# Designing a minibinder for an Fe2OG dioxygenase domain-containing protein

A tyrosine near the end of the target chain stands out at this site, with side chains from two binder helices gathered around it. The target is an Fe2OG dioxygenase domain-containing protein, and the binder is a 70-residue miniprotein with three helices and a tail. All structures and outcomes here are computed predictions, not measurements, and real binding may differ.

Target sequence: MAGNEPAKAAPVQLPVINISEASPAVGKAMVGAAIKYGFFYVDGASSDFSDDDVEGAFAMARKFFASPYEEKAAVKIGTDNKGWTGKHVETLDPKHQQRGDFKEAFNFGEFKNNKAQQPLPASLIPHEADLAHFISLCQKTCNQILTLLALGLDIPATFFTSRHDPTGPSGTTFRFLFYPSLTSPATSGFKPDADVRAGAHSDYGSITLLFQRDGQPGLEILTPAGEWAPVPVRPAGTASGGNGNGNNGFPPILINIADVLSYWTAGLLKSTVHRVVFPAEEQSGGGGKVSRDRYSMAYFCHPVGHTELVPVPSKLVEEQKRKQRGAGGGGGDLNGDGDGNEERVMTAQEHLAGRLAASYGGEKEEYIS

Starting binder: DDDDDDDDDEEFVPVLVLLIVRMIFQGPSLDEAYKEFKEKMPNRKISKDDFEKLLDRMREKLKGRLNQIQ

Structure prediction before any mutation:
Amino acid sequence: MAGNEPAKAAPVQLPVINISEASPAVGKAMVGAAIKYGFFYVDGASSDFSDDDVEGAFAMARKFFASPYEEKAAVKIGTDNKGWTGKHVETLDPKHQQRGDFKEAFNFGEFKNNKAQQPLPASLIPHEADLAHFISLCQKTCNQILTLLALGLDIPATFFTSRHDPTGPSGTTFRFLFYPSLTSPATSGFKPDADVRAGAHSDYGSITLLFQRDGQPGLEILTPAGEWAPVPVRPAGTASGGNGNGNNGFPPILINIADVLSYWTAGLLKSTVHRVVFPAEEQSGGGGKVSRDRYSMAYFCHPVGHTELVPVPSKLVEEQKRKQRGAGGGGGDLNGDGDGNEERVMTAQEHLAGRLAASYGGEKEEYIS
Amino acid sequence: DDDDDDDDDEEFVPVLVLLIVRMIFQGPSLDEAYKEFKEKMPNRKISKDDFEKLLDRMREKLKGRLNQIQ
Repeated sequence: MAGNEPAKAAPVQLPVINISEASPAVGKAMVGAAIKYGFFYVDGASSDFSDDDVEGAFAMARKFFASPYEEKAAVKIGTDNKGWTGKHVETLDPKHQQRGDFKEAFNFGEFKNNKAQQPLPASLIPHEADLAHFISLCQKTCNQILTLLALGLDIPATFFTSRHDPTGPSGTTFRFLFYPSLTSPATSGFKPDADVRAGAHSDYGSITLLFQRDGQPGLEILTPAGEWAPVPVRPAGTASGGNGNGNNGFPPILINIADVLSYWTAGLLKSTVHRVVFPAEEQSGGGGKVSRDRYSMAYFCHPVGHTELVPVPSKLVEEQKRKQRGAGGGGGDLNGDGDGNEERVMTAQEHLAGRLAASYGGEKEEYIS
Repeated sequence: DDDDDDDDDEEFVPVLVLLIVRMIFQGPSLDEAYKEFKEKMPNRKISKDDFEKLLDRMREKLKGRLNQIQ
């Protein structure tokens, strides 16, 4: 990938899945999208989120990101990876970026009995119970999706959900995200061929839920054809259900498969690389649209860290493994992300640590010894 | 390097990264991580204060690569 090229491919066409009923037919449609694109929409009206839930959560995000620097700095991210990260703190694609991402984020961890297990900024303290509620709805929605994926793979309905116990320790995280527009002083030095809102990456866990706002595009996926394609905030058809202010109000929830689940299914389900850009039409010479801030909220769902990633017991996954052995010719599992030895089973936390250790680079860490 | 076997050096980064990941997963405290580090790397003489500084430097270099951040 040669930097921030303008997006040129047509917007991707992803299915919208109704998750209100746990049926094998819906599960198979979902698995089909996960195999082909690694992405699909969930119809918001088929979820337990109300318009007030989603609008309230975005209002909380706006309130926090608009708060003074001192309030944000008081909850700066610590060694537990909870808290505020400012502009340029994260660099998702360091080989193709001169500077860190043009975004801010706030990471929420676990809530117990509707109480945060981390310091909250002053702007969010009055909303603690509402945050806990929203996160509990994210968890429930993930369980519905994981159930449908199991049904679509023709395995027991509880195979994934029993391994995503919310009371166990995991990497599961909820984030508020803010990407300042090109009209903001925060982006005054932006260079299209060197900078990006969020660099190209894949997610690490099982699945990600993404909430987006109308009029705030910028997400792109790397298609199977190797092209960057925009992912619309609203696919065709969902806008017609409410003439822009209708039945489900908020945009469909975007779901993607992440690295652990892709590994766990032997690559059958795709953990698709994606990025967030300033849309070409918002850039100088790109069609004259005024650049807009982008807010999003992401729920990164992970299995419990000690979960052993035994190959998913699906006929489809066995067929995928057979194709890999035939193409590789070796007779053992291919080792792309970790040890593929059939006698040793990697855990979810080991998979994540292995990915992070490999990306740490060839530099030896200096230590004081 | 010529007579100090590299097995500890090769395991050093993976051990630290796994500890960071486990601390992110709401696992061990810094005290518990330090104890586990000493058990896994007994030939490494490092104070708890220097261990914490090392973890902080590694977290800084891992920024933008943690899954919850993406």

That tyrosine is Tyr360. The binder's first helix lies along the target's helical stretch from Gln349 to Tyr360, its third helix touches Tyr360 and Thr79, and its tail reaches toward Arg175. Throughout, residues numbered up to 70 are the binder's, and higher numbers are the target's. Each design is made from and compared with the working design, the best so far, which is initially the starting binder.

Design 1 puts arginine in place of both Met23 and Asp56, and methionine in place of Leu62. My read is a large loss in predicted affinity. Leu62 rests against the target's Tyr360, while Asp56 only grazes Thr79 and Met23 has no consistent partner. After the changes, the binder cannot be placed reliably. Disturbed packing at Tyr360 is one possible cause, but the new arginines could also matter. The starting binder stays.

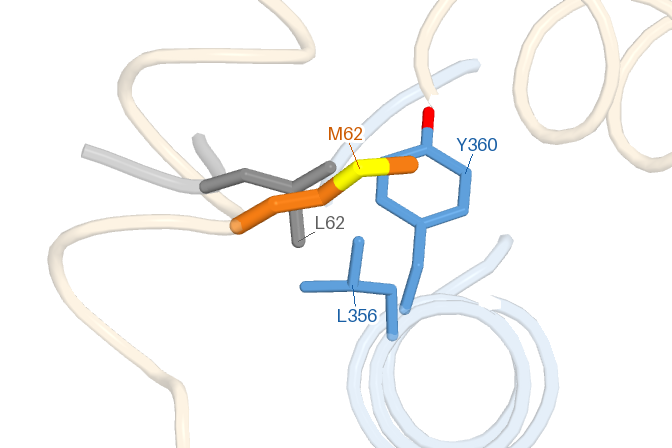
Methionine (orange) in place of Leu62 (gray), with the target's Leu356 and Tyr360 in blue. Only one of the repeated predictions is pictured each time, with dashes for its possible hydrogen bonds; the description keeps to bonds found in a majority of the models.

Design 2 has leucine in place of Pro14, arginine in place of Lys40 and histidine in place of Ile69. This variant's modelled binding is stronger than the working design's. Leu14 reaches the target's Ala353, where proline makes no lasting contact, and leucine generally suits a helix better. Ile69 leans on Arg175, whereas His69 hydrogen-bonds through its backbone to the target's His201. Position 40 has no regular partner before or after. The credit cannot be divided, and all three changes enter the working design.

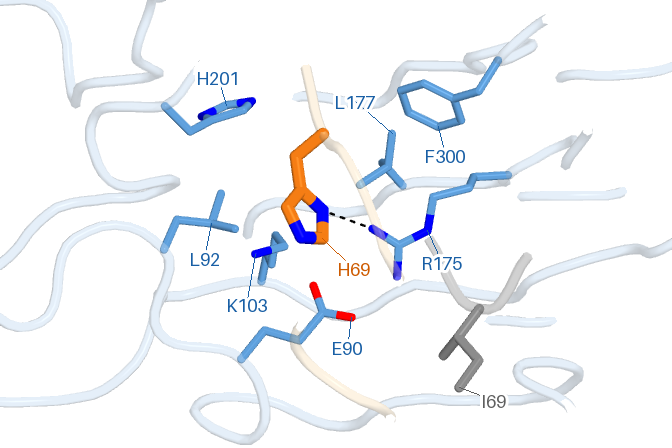
Histidine in place of Ile69, with the old binder laid onto the new pose, near the target's Glu90, Lys103, Arg175 and His201.

Design 3 puts leucine in place of Glu60, which seems to hurt predicted binding badly. Glu60, in the third helix, has no sustained contact with the target, yet with leucine the binder's position becomes uncertain. The contacts do not explain this, and the change is dropped.

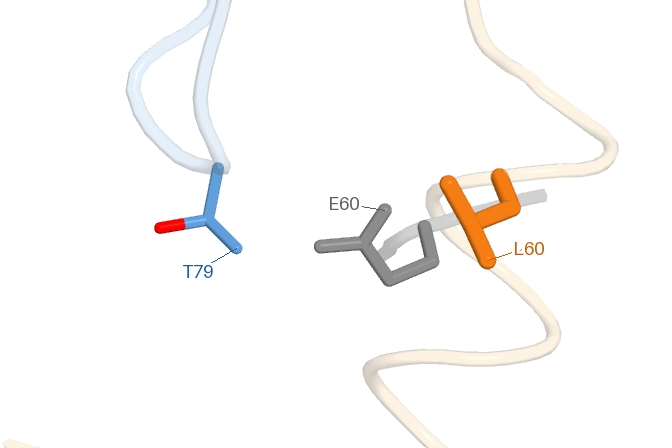
Leucine in place of Glu60, shown with the target's Thr79.

Design 4 has phenylalanine in place of Val17 and glutamate in place of Gln68. I read this as a probable gain in computed affinity. Phe17 keeps valine's contacts with the target's Ala353, Leu356 and Ala357 and extends to Tyr360 and Gly361, suggesting that the ring covers this nonpolar surface more fully. In the tail, Gln68 simply lies against Tyr204. Glu68 retains that contact, touches Phe300 and hydrogen-bonds to His302 and the backbone of Tyr204 and Gly205, while its own backbone bonds to Arg175. A carboxylate is well suited to accepting hydrogen bonds from backbone amides. Either change could account for the gain, and both are carried forward.

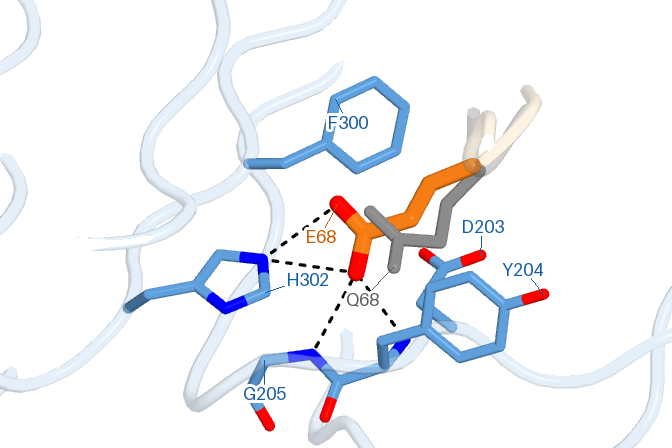
Glutamate in place of Gln68, among the target's Asp203, Tyr204, Gly205, Phe300 and His302.

Design 5 puts leucine in place of Phe17 and phenylalanine in place of Arg22. Binding of this variant is predicted to be much weaker than that of the working design. Leu17 touches the target's Leu356 and Ala357 but gives up Ala353, Tyr360 and Gly361. Phe22 hardly reaches Gln349, where arginine sits snugly. Both changes thin the first helix's contacts, which may explain the loss, and neither is kept.

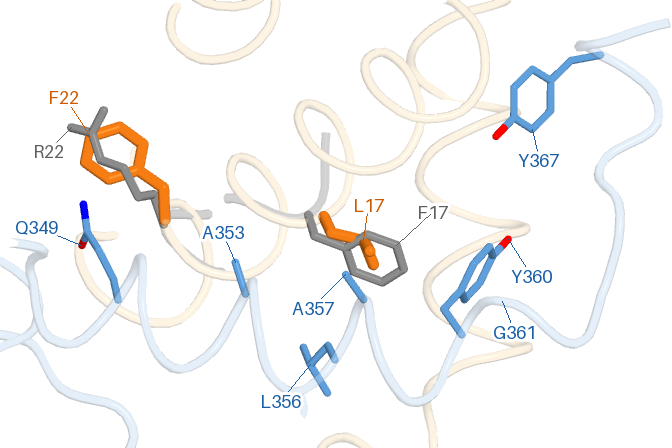
Leucine in place of Phe17 and phenylalanine in place of Arg22, beside the target's Gln349, Ala353, Leu356, Ala357 and Tyr360.

Design 6 has threonine in place of Phe25 and methionine in place of Arg59. The pair seems to do great harm to modelled binding. Phe25 spans the target's Pro169, Ser170, Gly171, Gly305, Gln349 and Leu352, while the short threonine reaches only Ser170. Met59 still touches Thr79 but lacks arginine's hydrogen bond to it. Either loss may matter, and the working design stands.

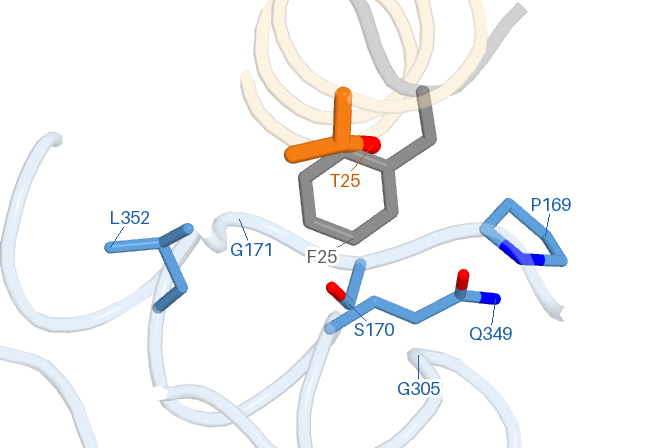
Threonine in place of Phe25, near the target's Pro169, Ser170, Gly171, Gly305, Gln349 and Leu352.

Design 7 combines leucine in place of Phe17 with glutamate in place of Gly64. My reading is a steep fall in expected affinity. Leu17 again retreats to the target's Leu356 and Ala357. Gly64 only skims Ile77, Val89 and Glu90, whereas Glu64 settles against His88. A second poor result with Leu17 casts suspicion on losing the ring, although the tail may also need glycine's flexibility. Both changes are discarded.

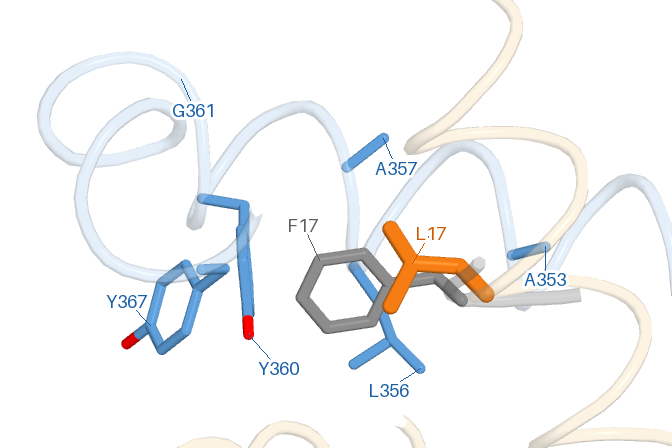
Leucine in place of Phe17, with the target's Ala353, Leu356, Ala357, Tyr360 and Gly361.

Design 8 puts arginine in place of Phe17, asparagine in place of Leu54 and leucine in place of Asn67. Computed binding for this variant is far weaker than the working design's. No dependable placement emerges, so only the old contacts offer clues. Arginine brings charge to Phe17's nonpolar patch, and asparagine replaces a hydrophobic partner of the target's Tyr367. Leucine's side chain cannot form hydrogen bonds, whereas Asn67 bonds to Asn81, Glu90 and Asn107. Any of these mismatches could contribute, and none of the changes is retained.

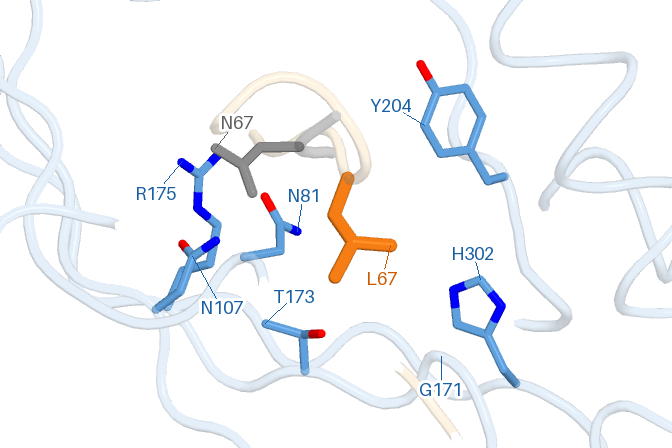
Leucine in place of Asn67, near the target's Asn81, Asn107 and Arg175.

Design 9 has glutamine in place of Phe25, which seems to help predicted binding. Gln25 stays against the target's Ser170 and Gly171, lets go of Pro169, Gly305 and Leu352, and forms a hydrogen bond to Gln349. The binder's Arg22 now bonds to Gln349 too, though Glu68 loses its bond to Gly205. This spot apparently prefers a polar group long enough to reach Gln349, which the threonine in design 6 does not do. Gln25 joins the working design.

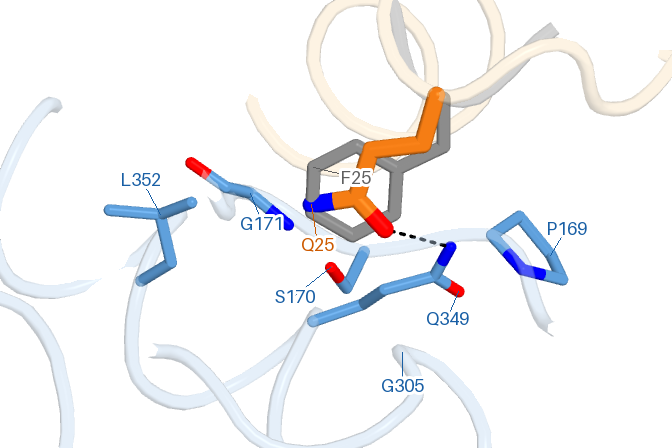
Glutamine in place of Phe25, beside the target's Ser170, Gly171 and Gln349.

Design 10 puts histidine in place of Arg59. My read is a probable loss in modelled affinity. Both side chains touch the target's Thr79 and hydrogen-bond to it, histidine to its backbone. Farther away, the binder's Phe17 loses Gly361, Leu18 loses Ala353, and Arg22 loses its bond to Gln349. The shorter side chain may shift the whole binder, at a cost that new tail contacts do not repay. Arg59 stays.

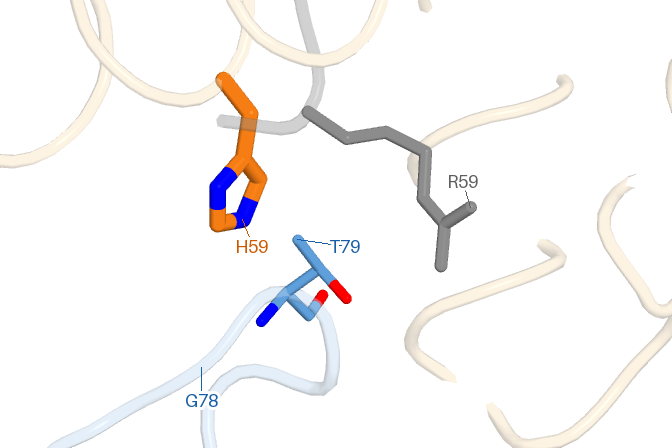
Histidine in place of Arg59, next to the target's Gly78 and Thr79.

Design 11 has isoleucine in place of both Val21 and Lys63, and lysine in place of Arg65. This variant's predicted binding is on par with the working design's. Ile21 adds the target's Leu356 to valine's contacts with Gln349, Leu352 and Ala353. Ile63 lies along Ile77, Gly78 and Thr79 as lysine does. Lys65 preserves the packing against Tyr360 and the hydrogen bond to it, which comes from the binder's backbone. The interface is little altered, and the working design is unchanged.

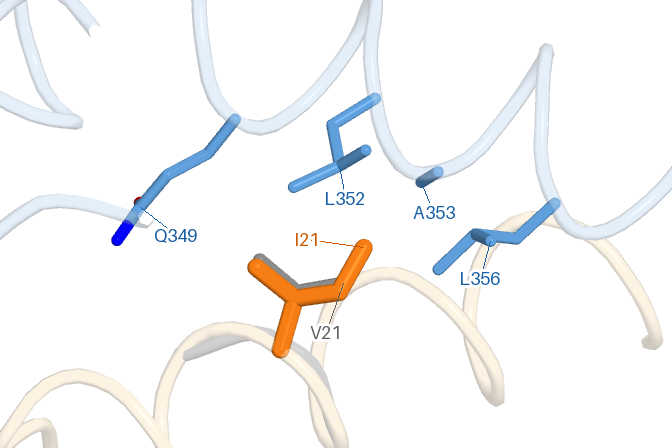
Isoleucine in place of Val21, with the target's Gln349, Leu352, Ala353 and Leu356.

Design 12 puts isoleucine in place of Val21, methionine in place of Arg22 and lysine in place of Arg65. Together they seem not to matter for computed binding. Ile21 and Lys65 behave as before, while Met22 loses the hydrogen bond to the target's Gln349 and scarcely touches it. That bond may be dispensable, or Ile21's extra packing may compensate. The changes are not adopted.

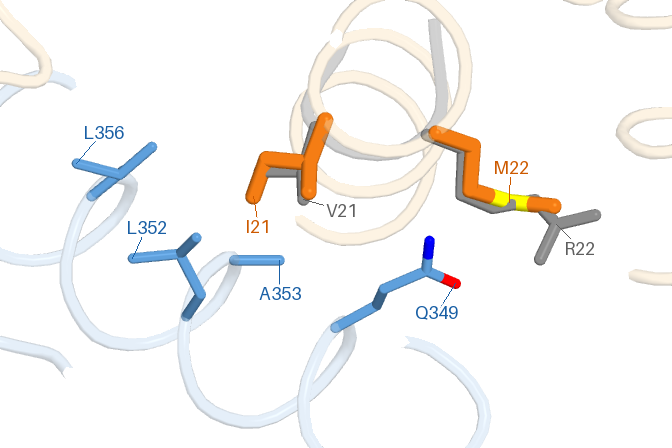
Isoleucine in place of Val21 and methionine in place of Arg22, near the target's Gln349, Leu352, Ala353 and Leu356.

Design 13 has lysine in place of Arg57 and isoleucine in place of Lys63. I read this as probably no real difference in predicted affinity. Neither residue at position 57 engages the target consistently, and Ile63 again keeps the contacts with Ile77, Gly78 and Thr79. This suggests that position 63 uses lysine's carbon chain more than its charge. The working design remains.

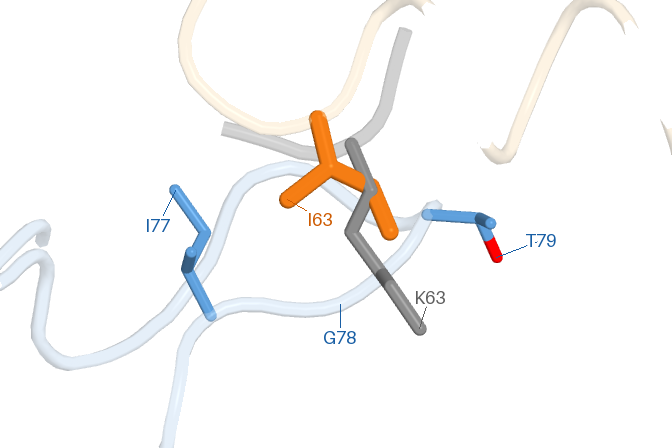
Isoleucine in place of Lys63, beside the target's Ile77, Gly78 and Thr79.

Design 14 puts glutamine in place of Gly64 and lysine in place of Arg65. This variant is expected to bind far more weakly than the working design. Where glycine brushes the target's Ile77, Thr85, Val89 and Glu90, Gln64 makes a backbone-to-backbone hydrogen bond with Thr91. Position 65 loses its hold on Tyr360, and the first helix sheds contacts too. Since Lys65 is tolerated in designs 11 and 12, replacing glycine is the likelier cause, perhaps by rerouting the tail. Neither change is kept.

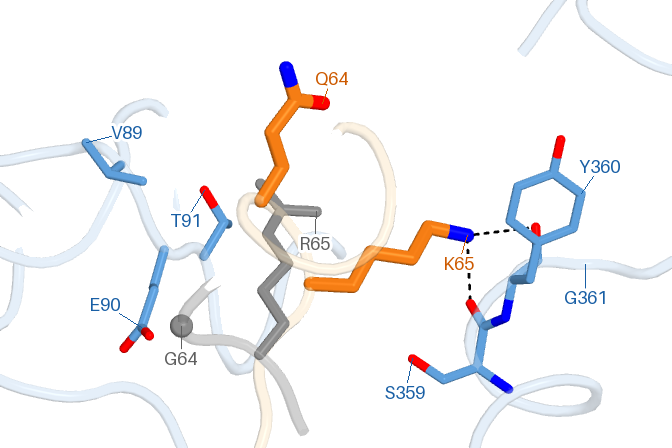
Glutamine in place of Gly64 and lysine in place of Arg65, with the old binder laid onto the new pose, near the target's Thr91, Ser359 and Tyr360.

Design 15 has methionine in place of Phe17 and histidine in place of Val21. These seem to weaken modelled binding sharply. Met17 keeps the target's Ala353, Leu356 and Ala357 but misses Tyr360 and Gly361. His21 retains only Leu352, and the binder's Arg22 and Gln25 lose their hydrogen bonds to Gln349. A polar ring may fit valine's largely nonpolar niche poorly, though its effect cannot be separated from methionine's. Both are set aside.

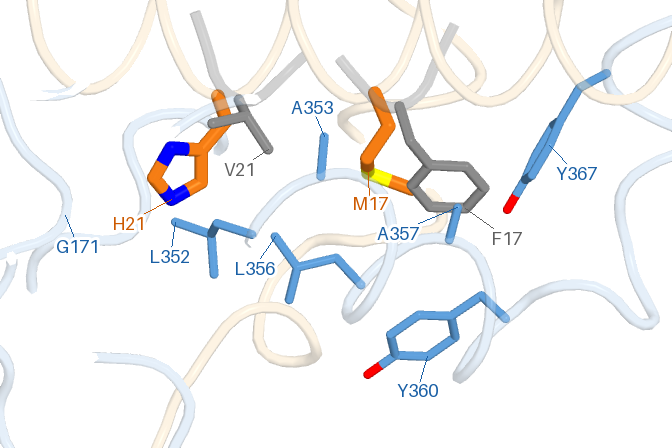
Methionine in place of Phe17 and histidine in place of Val21, with the target's Leu352, Ala353, Leu356, Ala357 and Tyr360.

Design 16 puts glutamate in place of Asp9, valine in place of Ile24 and phenylalanine in place of Gln25. My read is a large drop in predicted affinity. Glu9 loses aspartate's contact with the target's Ile368, and the smaller Val24 draws back from Asp80. Phe25 touches Ser170, Gly171 and Leu352 but cannot supply the hydrogen bond to Gln349. This agrees with design 9, although the other changes may add to the loss. None is carried forward.

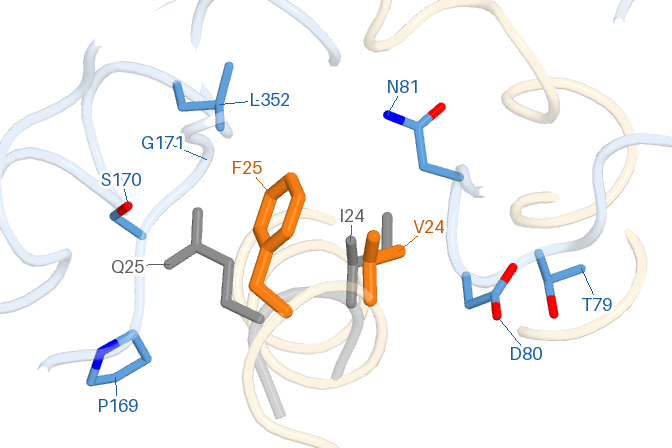
Phenylalanine in place of Gln25 and valine in place of Ile24, near the target's Asp80, Ser170, Gly171 and Leu352.

The best overall is design 9, which is predicted to bind far better than the starting binder. It carries Leu14, Arg40 and His69 from design 2, Phe17 and Glu68 from design 4, and its own Gln25.

Final binder: DDDDDDDDDEEFVLVLFLLIVRMIQQGPSLDEAYKEFKERMPNRKISKDDFEKLLDRMREKLKGRLNEHQ

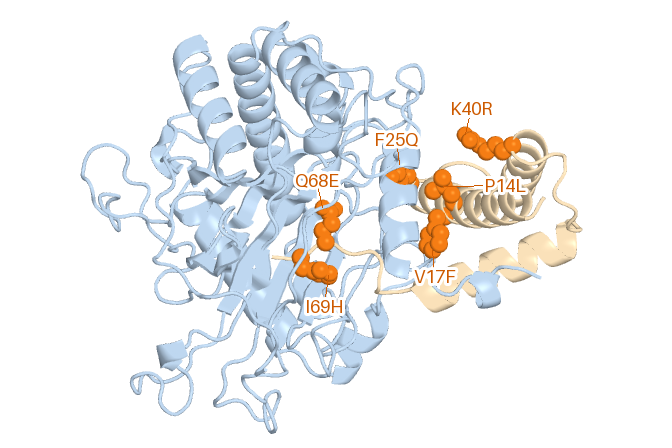
The whole final complex, with the target in pale blue, the binder in pale orange and side chains that differ from the start as orange spheres.

The predictions favor a first helix that presents a nonpolar face to the target between Leu352 and Tyr360, with phenylalanine at binder position 17 and valine or isoleucine at 21. At 25 they favor glutamine, which reaches the target's Gln349. In the third helix, arginine is preferred to histidine at 59, beside Thr79, while the hydrophobic Leu54, Met58 and Leu62 cover the target's Tyr367 and Tyr360.

The favored tail keeps glycine at 64 and ends in polar residues. Asn67 and Glu68 make the hydrogen bonds to the target's Asn107, Tyr204, His302 and their neighbors, His69 bonds to Glu90, Lys103 and Arg175, and the untested Gln70 bonds to Asp203, Asn256 and His274. Positions 57, 63 and 65 appear to allow some variation. The predictions argue against leucine at 60, despite that position's lack of contacts. With less certainty, because these changes come in combinations, they also argue against removing the ring at 17, a polar ring at 21, a short side chain at 25, a larger residue at 64 and a nonpolar one at 67.